The target is the antirestriction protein ArdA from Listeria.

Target sequence: MEDIQVYIVNLGKYTEGVSQGAWFTLPVSLTEVAEKIGLNEQYEEFAIHDAIAPFKITEYESLDRLNAIAEALDRESDNPIAKYAGDLVEEGWYTDILEVLEDLDRIYAYEDCNSMGDVAYDFLTENGYLTGLPDIISNHIDYDSLGRELELEGCYYDTGDGMILQI

Starting minibinder sequence: SPEEELARLEAEDEVLFRQLRRAKRMFKFAREAAKESGSEEEVEQVDEESHAVLSSMKKVVDPVYEAIKEVRRRQ

Predicted starting complex, target first:
Amino acid sequence: MEDIQVYIVNLGKYTEGVSQGAWFTLPVSLTEVAEKIGLNEQYEEFAIHDAIAPFKITEYESLDRLNAIAEALDRESDNPIAKYAGDLVEEGWYTDILEVLEDLDRIYAYEDCNSMGDVAYDFLTENGYLTGLPDIISNHIDYDSLGRELELEGCYYDTGDGMILQI
Amino acid sequence: SPEEELARLEAEDEVLFRQLRRAKRMFKFAREAAKESGSEEEVEQVDEESHAVLSSMKKVVDPVYEAIKEVRRRQ
């Protein structure tokens, strides 16, 4: 997983016309940020003005939250689904990226699938429904029709990378 | 027997998780409708309602799934 980086600025100094900010790799302590960009009792506020991350980061995002996300993504770096967590939030399947990362063991990946028809075929195969079927039946299954039925009753996300996720 | 316990838990999980998925679908499409109206306030309201409802449902669903994992671990 690529490093998550944020550009953090001292807001009090910024409004005074002084540019005092720095890039940080997450996770990062508030102490380290404060030391680098001059946060103290007089200048307590900071903002994120730029970011390099696989999810949306807003200007006033909590540092504790960002560190938690970065730590969760690192823990799940070997899970091929984790890189789509931000996309699942953007698509509306989840409202919180941390919730996606906690739910990874309940998300199923249909690998080598580019359509819901591919998913339907894989579903029938994995459940043994094609085993022992005469060719006159198995050769006339409308996988696209079954795929549409599965999608109507379920939660699916096409990653565009040859993987379709069932949430 | 452990096999009977697992079967009962899996049947319960199937029902509960299906209900959770239906709720997720409803909120996803409500969010899409709110986005088309162009109102950030409507999207925020859908997201707040979604979080509240889904969190409540997960309080019922998650213990069943954890019980399934525990039974499987003991096997």
């Amino acid at each position: 997983m690529e490093d998550i980086q944020v550009y953090i600025v001292n807001l009090g100094k910024y409004t005074e016309g002084v540019s005092q900010g720095a890039w940080f790799t997450l996770p990062v302590s508030l102490t380290e940020v404060a030391e680098k960009i001059g946060l103290n009792e007089q200048y307590e506020e900071f903002a994120i003005h730029d970011a390099i991350a696989p999810f949306k980061i807003t200007e006033y995002e909590s540092l504790d939250r960002l560190n938690a996300i970065a730590e969760a993504l690192d823990r799940e770096s070997d899970n091929p689904i984790a890189k789509y967590a931000g996309d699942l939030v953007e698509e509306g399947w989840y409202t919180d990226i941390l919730e996606v990362l906690e739910d990874l063991d309940r998300i199923y990946a249909y690998e080598d699938c580019n359509s819901m028809g591919d998913v339907a075929y894989d579903f029938l195969t994995e459940n043994g429904y094609l085993t022992g079927l005469p060719d006159i039946i198995s050769n006339h299954i409308d996988y696209d029709s079954l795929g549409r039925e599965l999608e109507l009753e379920g939660c699916y996300y096409d990653t565009g990378d040859g993987m379709i996720l069932q949430i | 027997s452990p096999e009977e316990e697992l079967a009962r838990l899996e049947a319960e999980d199937e029902v509960l998780f299906r209900q959770l998925r239906r709720a997720k679908r409803m909120f996803k499409f409500a969010r899409e409708a709110a986005k088309e109206s162009g109102s950030e306030e409507e999207v925020e309201q859908v997201d707040e309602e979604s979080h509240a409802v889904l969190s409540s449902m997960k309080k019922v669903v998650d213990p069943v799934y954890e019980a399934i994992k525990e039974v499987r671990r003991r096997q």

All the structures and binding outcomes described here come from computation rather than measurement.

The first trial makes p.Phe17Arg + p.Arg25His in the binder, and the result is predicted to bind far more weakly than the starting design. Both positions lie on helix 1, where Phe17 rests against target Arg106 and Arg25 hydrogen bonds to the backbone of target Glu151, Leu152 and Gly154. The variant cannot be placed on the target with confidence. An arginine facing Arg106 could be repelled, and histidine may be too short to reach that backbone, but the two effects cannot be separated. The starting design remains the reference, the design on which the next edits are made and against which they are judged.

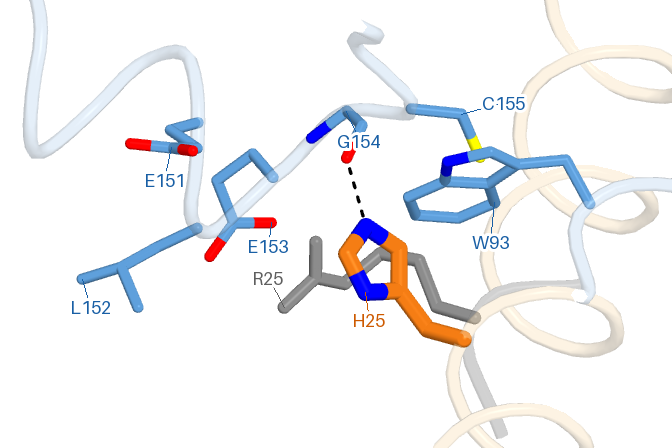
The p.Arg25His edit, with the old side chain in gray, the new one in orange, and target Trp93 and Glu151 to Cys155 in blue. Dashes in these pictures mark polar contacts in a single prediction; the text follows the consensus of the predictions, so the two can differ.

With p.Lys24Arg + p.Arg31Tyr, the binder is predicted to bind more tightly. Its Lys24 meets only target Tyr94, whereas Arg24 stays against that ring, hydrogen bonds to the backbone of target Trp93 and forms a salt bridge with target Glu99. The broad guanidinium group is well suited to serving several partners at once. Further along helix 1, Tyr31 lies against target Glu91 and Gly92, a patch that Arg31 only skirts. Either edit may supply the gain, and both go into the new reference.

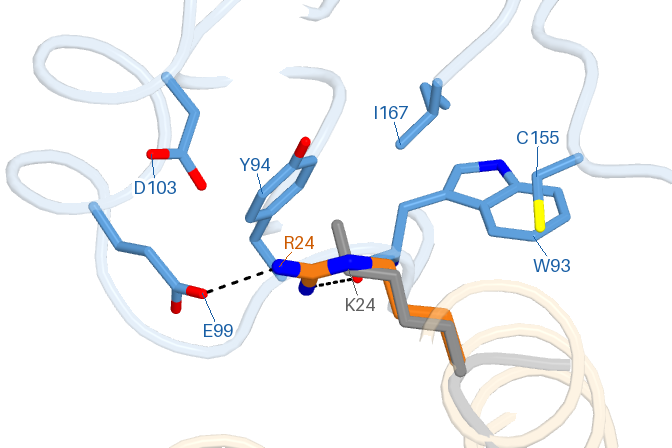
The p.Lys24Arg edit near target Trp93, Tyr94 and Glu99.

Next comes p.Arg21Gln + p.Asp47Met, which is predicted to bind more tightly than the reference. Binder Gln21 keeps the arginine's hydrogen bond to the backbone of target Ile167 while giving up its packing around target Cys155 and Gln166. On helix 2, Met47 settles against target Thr95, which Asp47 hardly reaches. Replacing a carboxylate with a flexible nonpolar chain plausibly suits so acidic a target, although neither edit is tested alone. Both are carried forward, and this design becomes the reference.

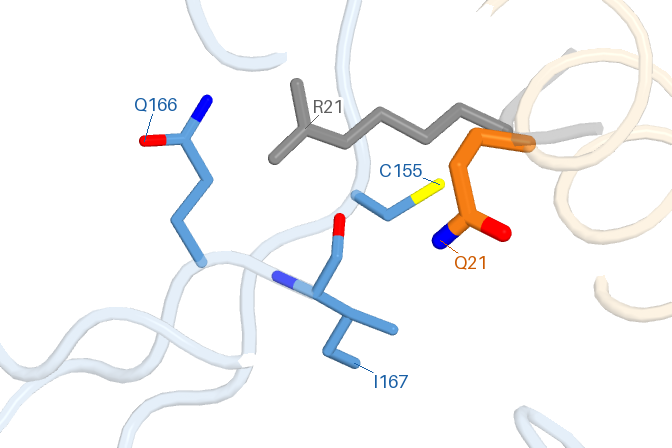
The p.Arg21Gln edit beside target Cys155, Gln166 and Ile167.

The fourth trial, p.His51Tyr + p.Lys69Ala, is predicted to bind more weakly. Helix 2 loosens its hold in both places. Binder His51 sits against target Thr95 and hydrogen bonds to it, while the larger tyrosine only grazes it. Alanine at position 69 has neither the reach nor the charge to keep the salt bridge with target Asp105. Either loss could account for the result, and the reference stands.

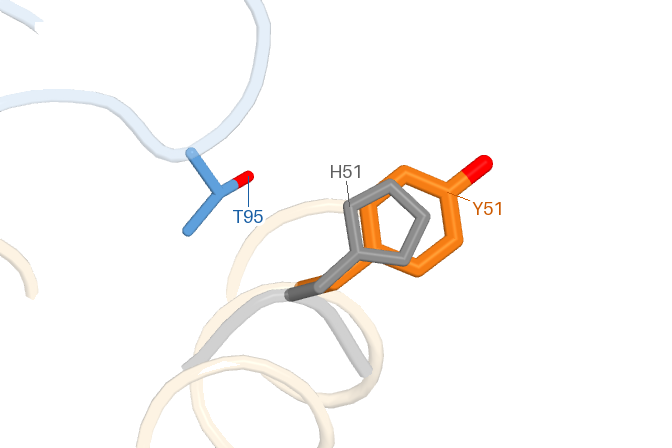
The p.His51Tyr edit next to target Thr95.

For p.Arg25Lys + p.Glu32Arg, predicted binding is essentially unchanged. Binder Lys25 reaches the same target backbone at Glu151, Leu152 and Gly154, suggesting that either long, positive donor can serve there. Arg32 removes the binder's negative charge from beside target Glu91 but finds no lasting partner, and binder Lys28 loses its hydrogen bond and salt bridge to that glutamate. The relief and the loss may cancel. Neither edit is kept.

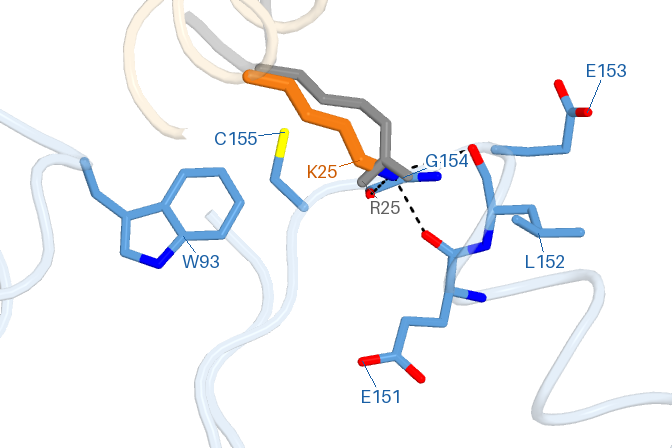
The p.Arg25Lys edit with target Trp93 and the stretch from Glu151 to Cys155.

The variant p.Arg18Gly + p.Tyr65Trp is predicted to bind about as tightly as the reference. Binder position 18 makes no persistent contact with the target as either residue. On helix 2, Trp65 does what the tyrosine does, lying against target Asp105 and Arg106 and hydrogen bonding to the aspartate. The larger ring appears to add nothing, and the reference is retained.

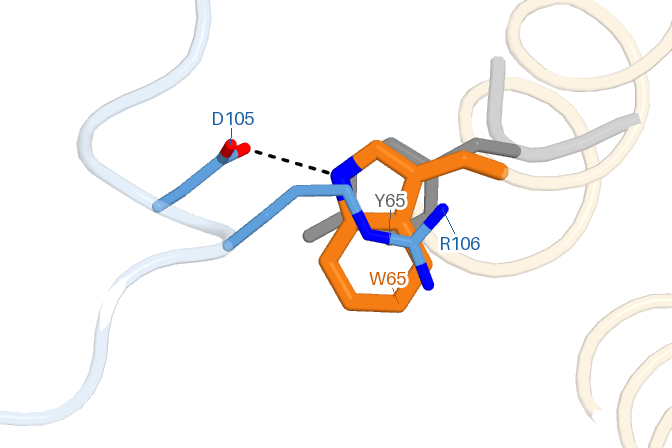
The p.Tyr65Trp edit beside target Asp105 and Arg106.

Making p.Gln19Asn + p.Tyr65Phe leaves predicted binding much the same. Binder residue 19 has no stable target partner before or after. Phe65 keeps a ring against target Asp105 and Arg106 but, lacking the hydroxyl, drops the hydrogen bond. This suggests that the aromatic face matters more here than the polar tip. These edits are not carried forward.

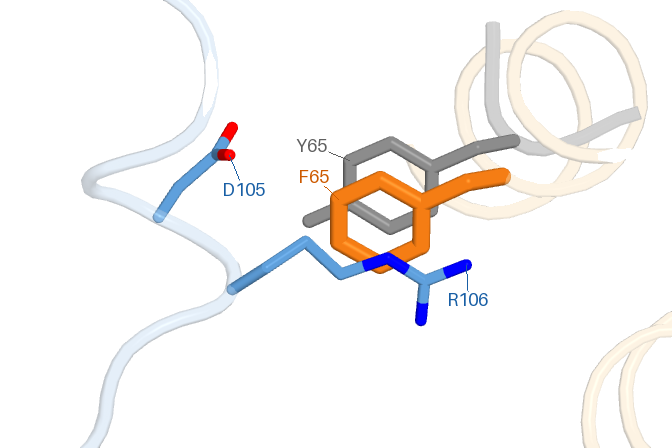
The p.Tyr65Phe edit with target Asp105 and Arg106.

In the eighth trial, p.Asp13Tyr + p.His51Tyr gives a design predicted to bind more weakly. Binder Asp13, on helix 1, forms a salt bridge with target Arg106, which the neutral tyrosine merely brushes. Tyr51 again fails to hold target Thr95. Elsewhere, binder Phe17 comes away from Arg106, and binder Arg24 loses its bridge to target Glu99. Tyr51 has now appeared in two setbacks, which makes it suspect, but each time its companion edit also removes a salt bridge. The pair is dropped.

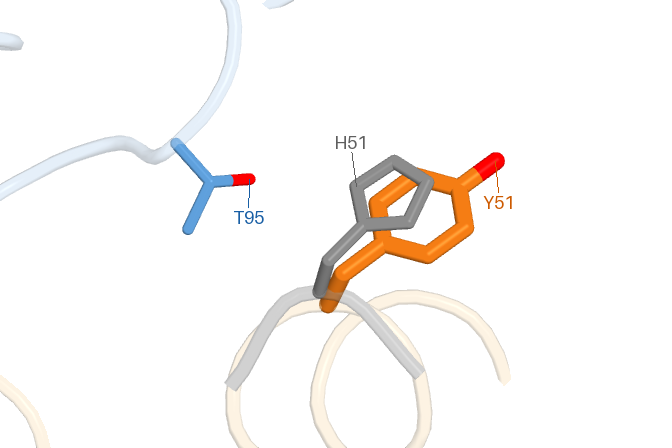
Target Thr95 and the binder's p.His51Tyr edit.

The pair p.Asp13Pro + p.Arg24Lys is predicted to bind far more weakly and is set aside. No reliable arrangement of the complex emerges, so only the old contacts offer clues. Proline cannot pair with target Arg106 and may distort helix 1, while lysine may not reproduce the arginine's hold on target Trp93 and Glu99. The starting design does dock with Lys24, which casts suspicion on the proline without isolating it.

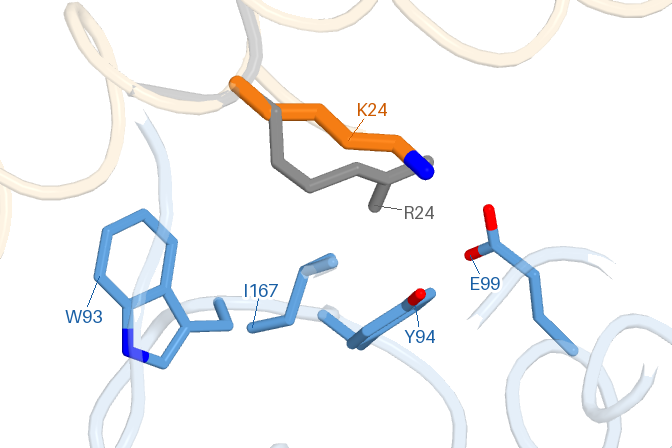
The p.Arg24Lys edit near target Trp93, Tyr94 and Glu99, with the variant superimposed on the reference pose.

With p.Gln21Tyr + p.His51Asn, the design is predicted to bind much more weakly. The local contacts do not explain so large a drop. Binder Asn51 preserves the histidine's interactions with target Thr95, and Tyr21 lies against target Gly154, Cys155 and Ile167, its backbone hydrogen bond now going to Cys155 instead of Ile167. Binder Arg24 does lose its grip on target Trp93, so the rigid ring may shift how helix 1 sits. The reference is unchanged.

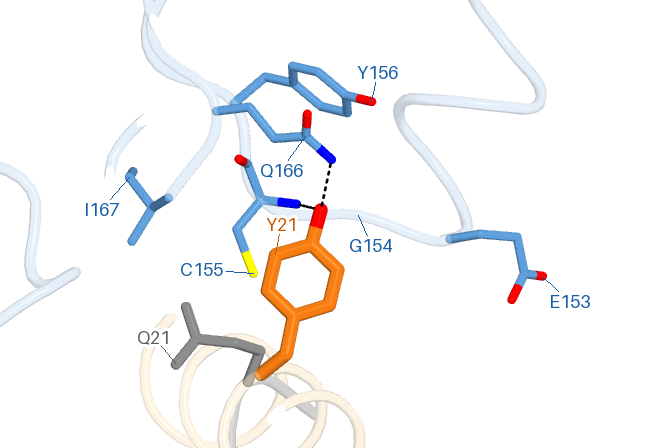
The p.Gln21Tyr edit among target Gly154, Cys155 and Ile167.

The eleventh trial introduces p.Asp13Asn + p.Ser50Ala and is predicted to bind more weakly. Binder position 50 is only marginally in touch with target Thr95 either way, so attention falls on position 13. Asparagine has nearly the shape of aspartate and still hydrogen bonds to target Arg106, but without the charge there is no salt bridge. Binder Asp62 picks up a bridge to Arg106, while binder Arg24 loses its own to target Glu99. The charge at position 13 probably matters, and the reference keeps it.

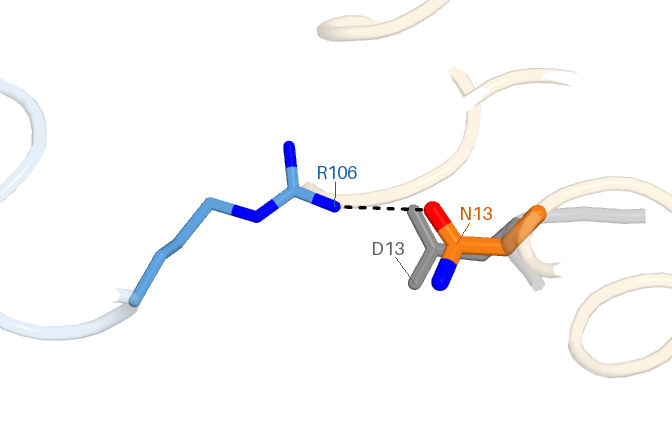
The p.Asp13Asn edit facing target Arg106.

A binder carrying p.Gln21Ile + p.Tyr65Gln is predicted to bind far more weakly. Its Ile21 contacts target Gly154 and Cys155 but has no side-chain donor for the backbone of target Ile167. Its Gln65 engages target Arg106 and lets go of Asp105, whereas tyrosine, tryptophan and phenylalanine all cover both. Losing the donor at one site and the ring at the other could each contribute, and neither edit is adopted.

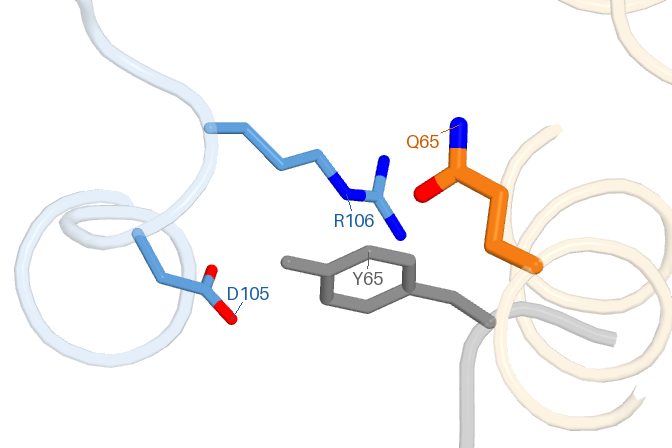
The p.Tyr65Gln edit near target Asp105 and Arg106.

Then p.Arg24Lys + p.Lys28Asp yields a variant predicted to bind much more weakly. In the reference, binder Lys28 runs across target Gly92 and Trp93 and engages both the backbone and the carboxylate of target Glu91. Asp28 holds on to nothing, and the binder docks differently, with Lys24 now at target Leu152 and Glu153. Repulsion from Glu91 is a plausible trigger, though the loss of Arg24 may share the blame. The reference stays.

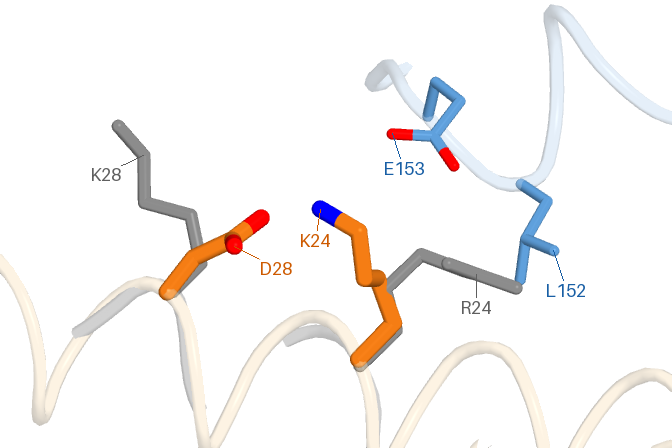
The p.Arg24Lys + p.Lys28Asp edits with target Leu152 and Glu153, the reference binder superimposed on the variant's pose.

The fourteenth trial, p.Lys35Asn + p.Lys58Asn, is predicted to bind more weakly. Binder Lys35 has only a glancing contact with target Glu90 to lose. Lys58, on helix 2, forms salt bridges with target Glu99 and Asp103, and the short, neutral asparagine scarcely reaches Glu99. That looks like the larger cost, although binder Tyr65 also loses its hydrogen bond to target Asp105. Both lysines remain in the reference.

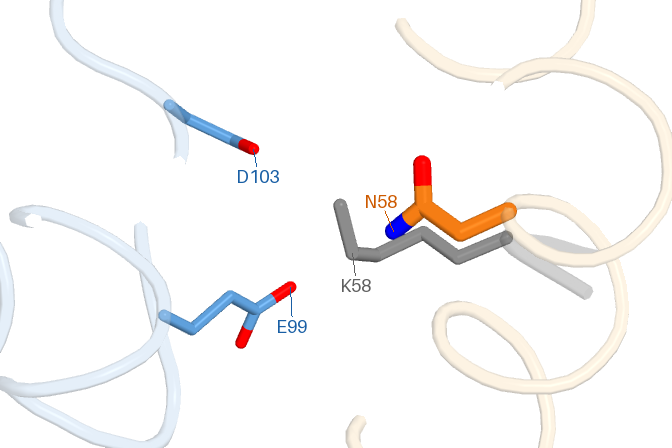
The p.Lys58Asn edit opposite target Glu99 and Asp103.

After p.Asp13Leu + p.Arg24Val, the binder is predicted to bind far more weakly, and its position on the target becomes uncertain. Both edits replace a charged anchor on helix 1 with hydrocarbon. Leucine cannot form the salt bridge with target Arg106, and valine lacks the length and the donors to span target Trp93, Tyr94 and Glu99. Nonpolar surface presumably cannot stand in for these interactions, and the variant is discarded.

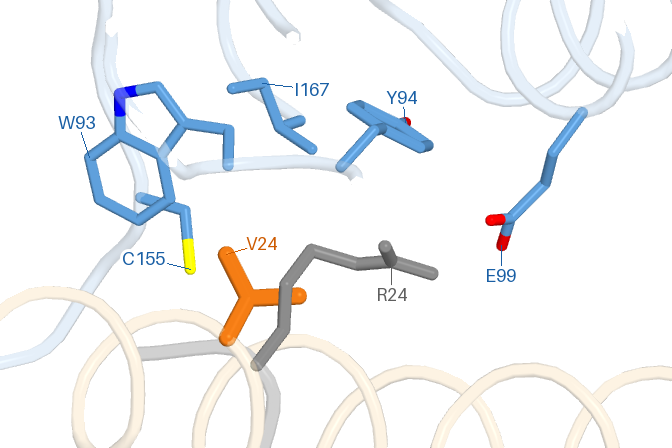
The p.Arg24Val edit near target Trp93, Tyr94 and Glu99, with the variant overlaid on the reference pose.

The combination p.Phe17Tyr + p.Tyr31Arg is predicted to bind more weakly. Binder Tyr17 stays against target Arg106 and also reaches target Ile167. Arg31, the starting residue, gives up the ring's contact with target Glu91 and hydrogen bonds to the target backbone at Val89 instead of Glu90. The binder's Arg24 also loses its bridge to target Glu99, and its Met47 leaves target Thr95. This fits a contribution from Tyr31 in the second trial, without proving one. Neither edit is taken up.

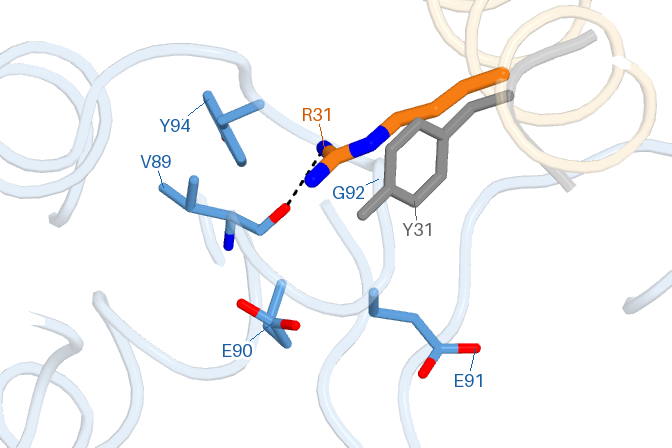
The p.Tyr31Arg edit alongside target Val89, Glu90, Glu91 and Gly92.

For p.Tyr65Trp + p.Val71Leu, the prediction is about level with the reference. Binder Trp65 again reproduces the tyrosine's packing against target Asp105 and Arg106 and its hydrogen bond to the former, while binder position 71 makes no sustained contact as valine or leucine. Tryptophan thus appears tolerated with two different companion edits, and the reference is left as it is.

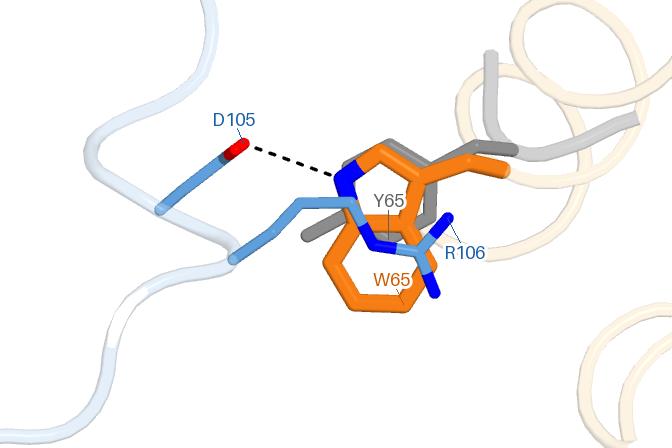
Target Asp105 and Arg106 around the p.Tyr65Trp edit.

The best design overall is the one from the third trial. It carries p.Arg21Gln + p.Lys24Arg + p.Arg31Tyr + p.Asp47Met, has a confidently modelled interface, and is predicted to bind far more tightly than the starting design.

Final sequence: SPEEELARLEAEDEVLFRQLQRARRMFKFAYEAAKESGSEEEVEQVMEESHAVLSSMKKVVDPVYEAIKEVRRRQ

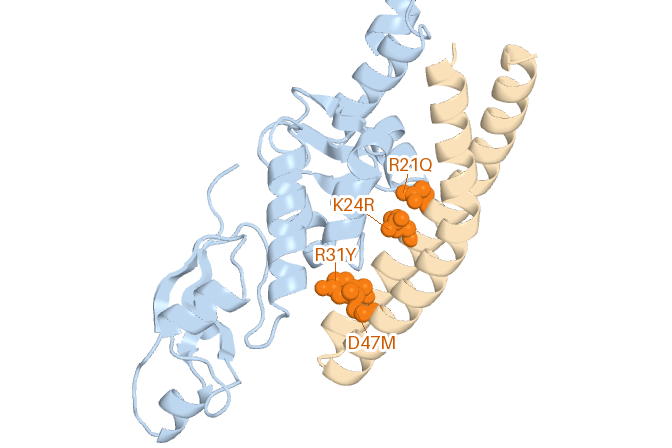
The whole final complex, with the target in pale blue, the binder in pale orange and the side chains that differ from the start as orange spheres.

Taken together, the predictions favor a binder that meets this largely acidic surface with long, positive side chains and places an acid opposite target Arg106. Because the edits come in pairs, each position's role is an inference. On helix 1, Arg24 is favored across target Trp93, Tyr94 and Glu99, with Lys28 at target Glu91 and arginine or lysine at position 25 for the target backbone from Glu151 to Gly154. Binder Asp13 and Phe17 offer a charge and a ring to target Arg106, Gln21 gives a flexible donor to the backbone of target Ile167, and Tyr31 covers target Glu91 and Gly92.

On helix 2, the predictions favor Met47 and His51 against target Thr95, Lys58 at target Glu99 and Asp103, and Lys69 at target Asp105. Binder position 65 accepts tyrosine, phenylalanine or tryptophan. The changes to avoid, on this computed evidence, are neutralizing or reversing the binder's salt-bridging charges, shortening Arg24, putting proline at position 13, using tyrosine or isoleucine at 21 or tyrosine at 51, and removing the rings at 17, 31 or 65.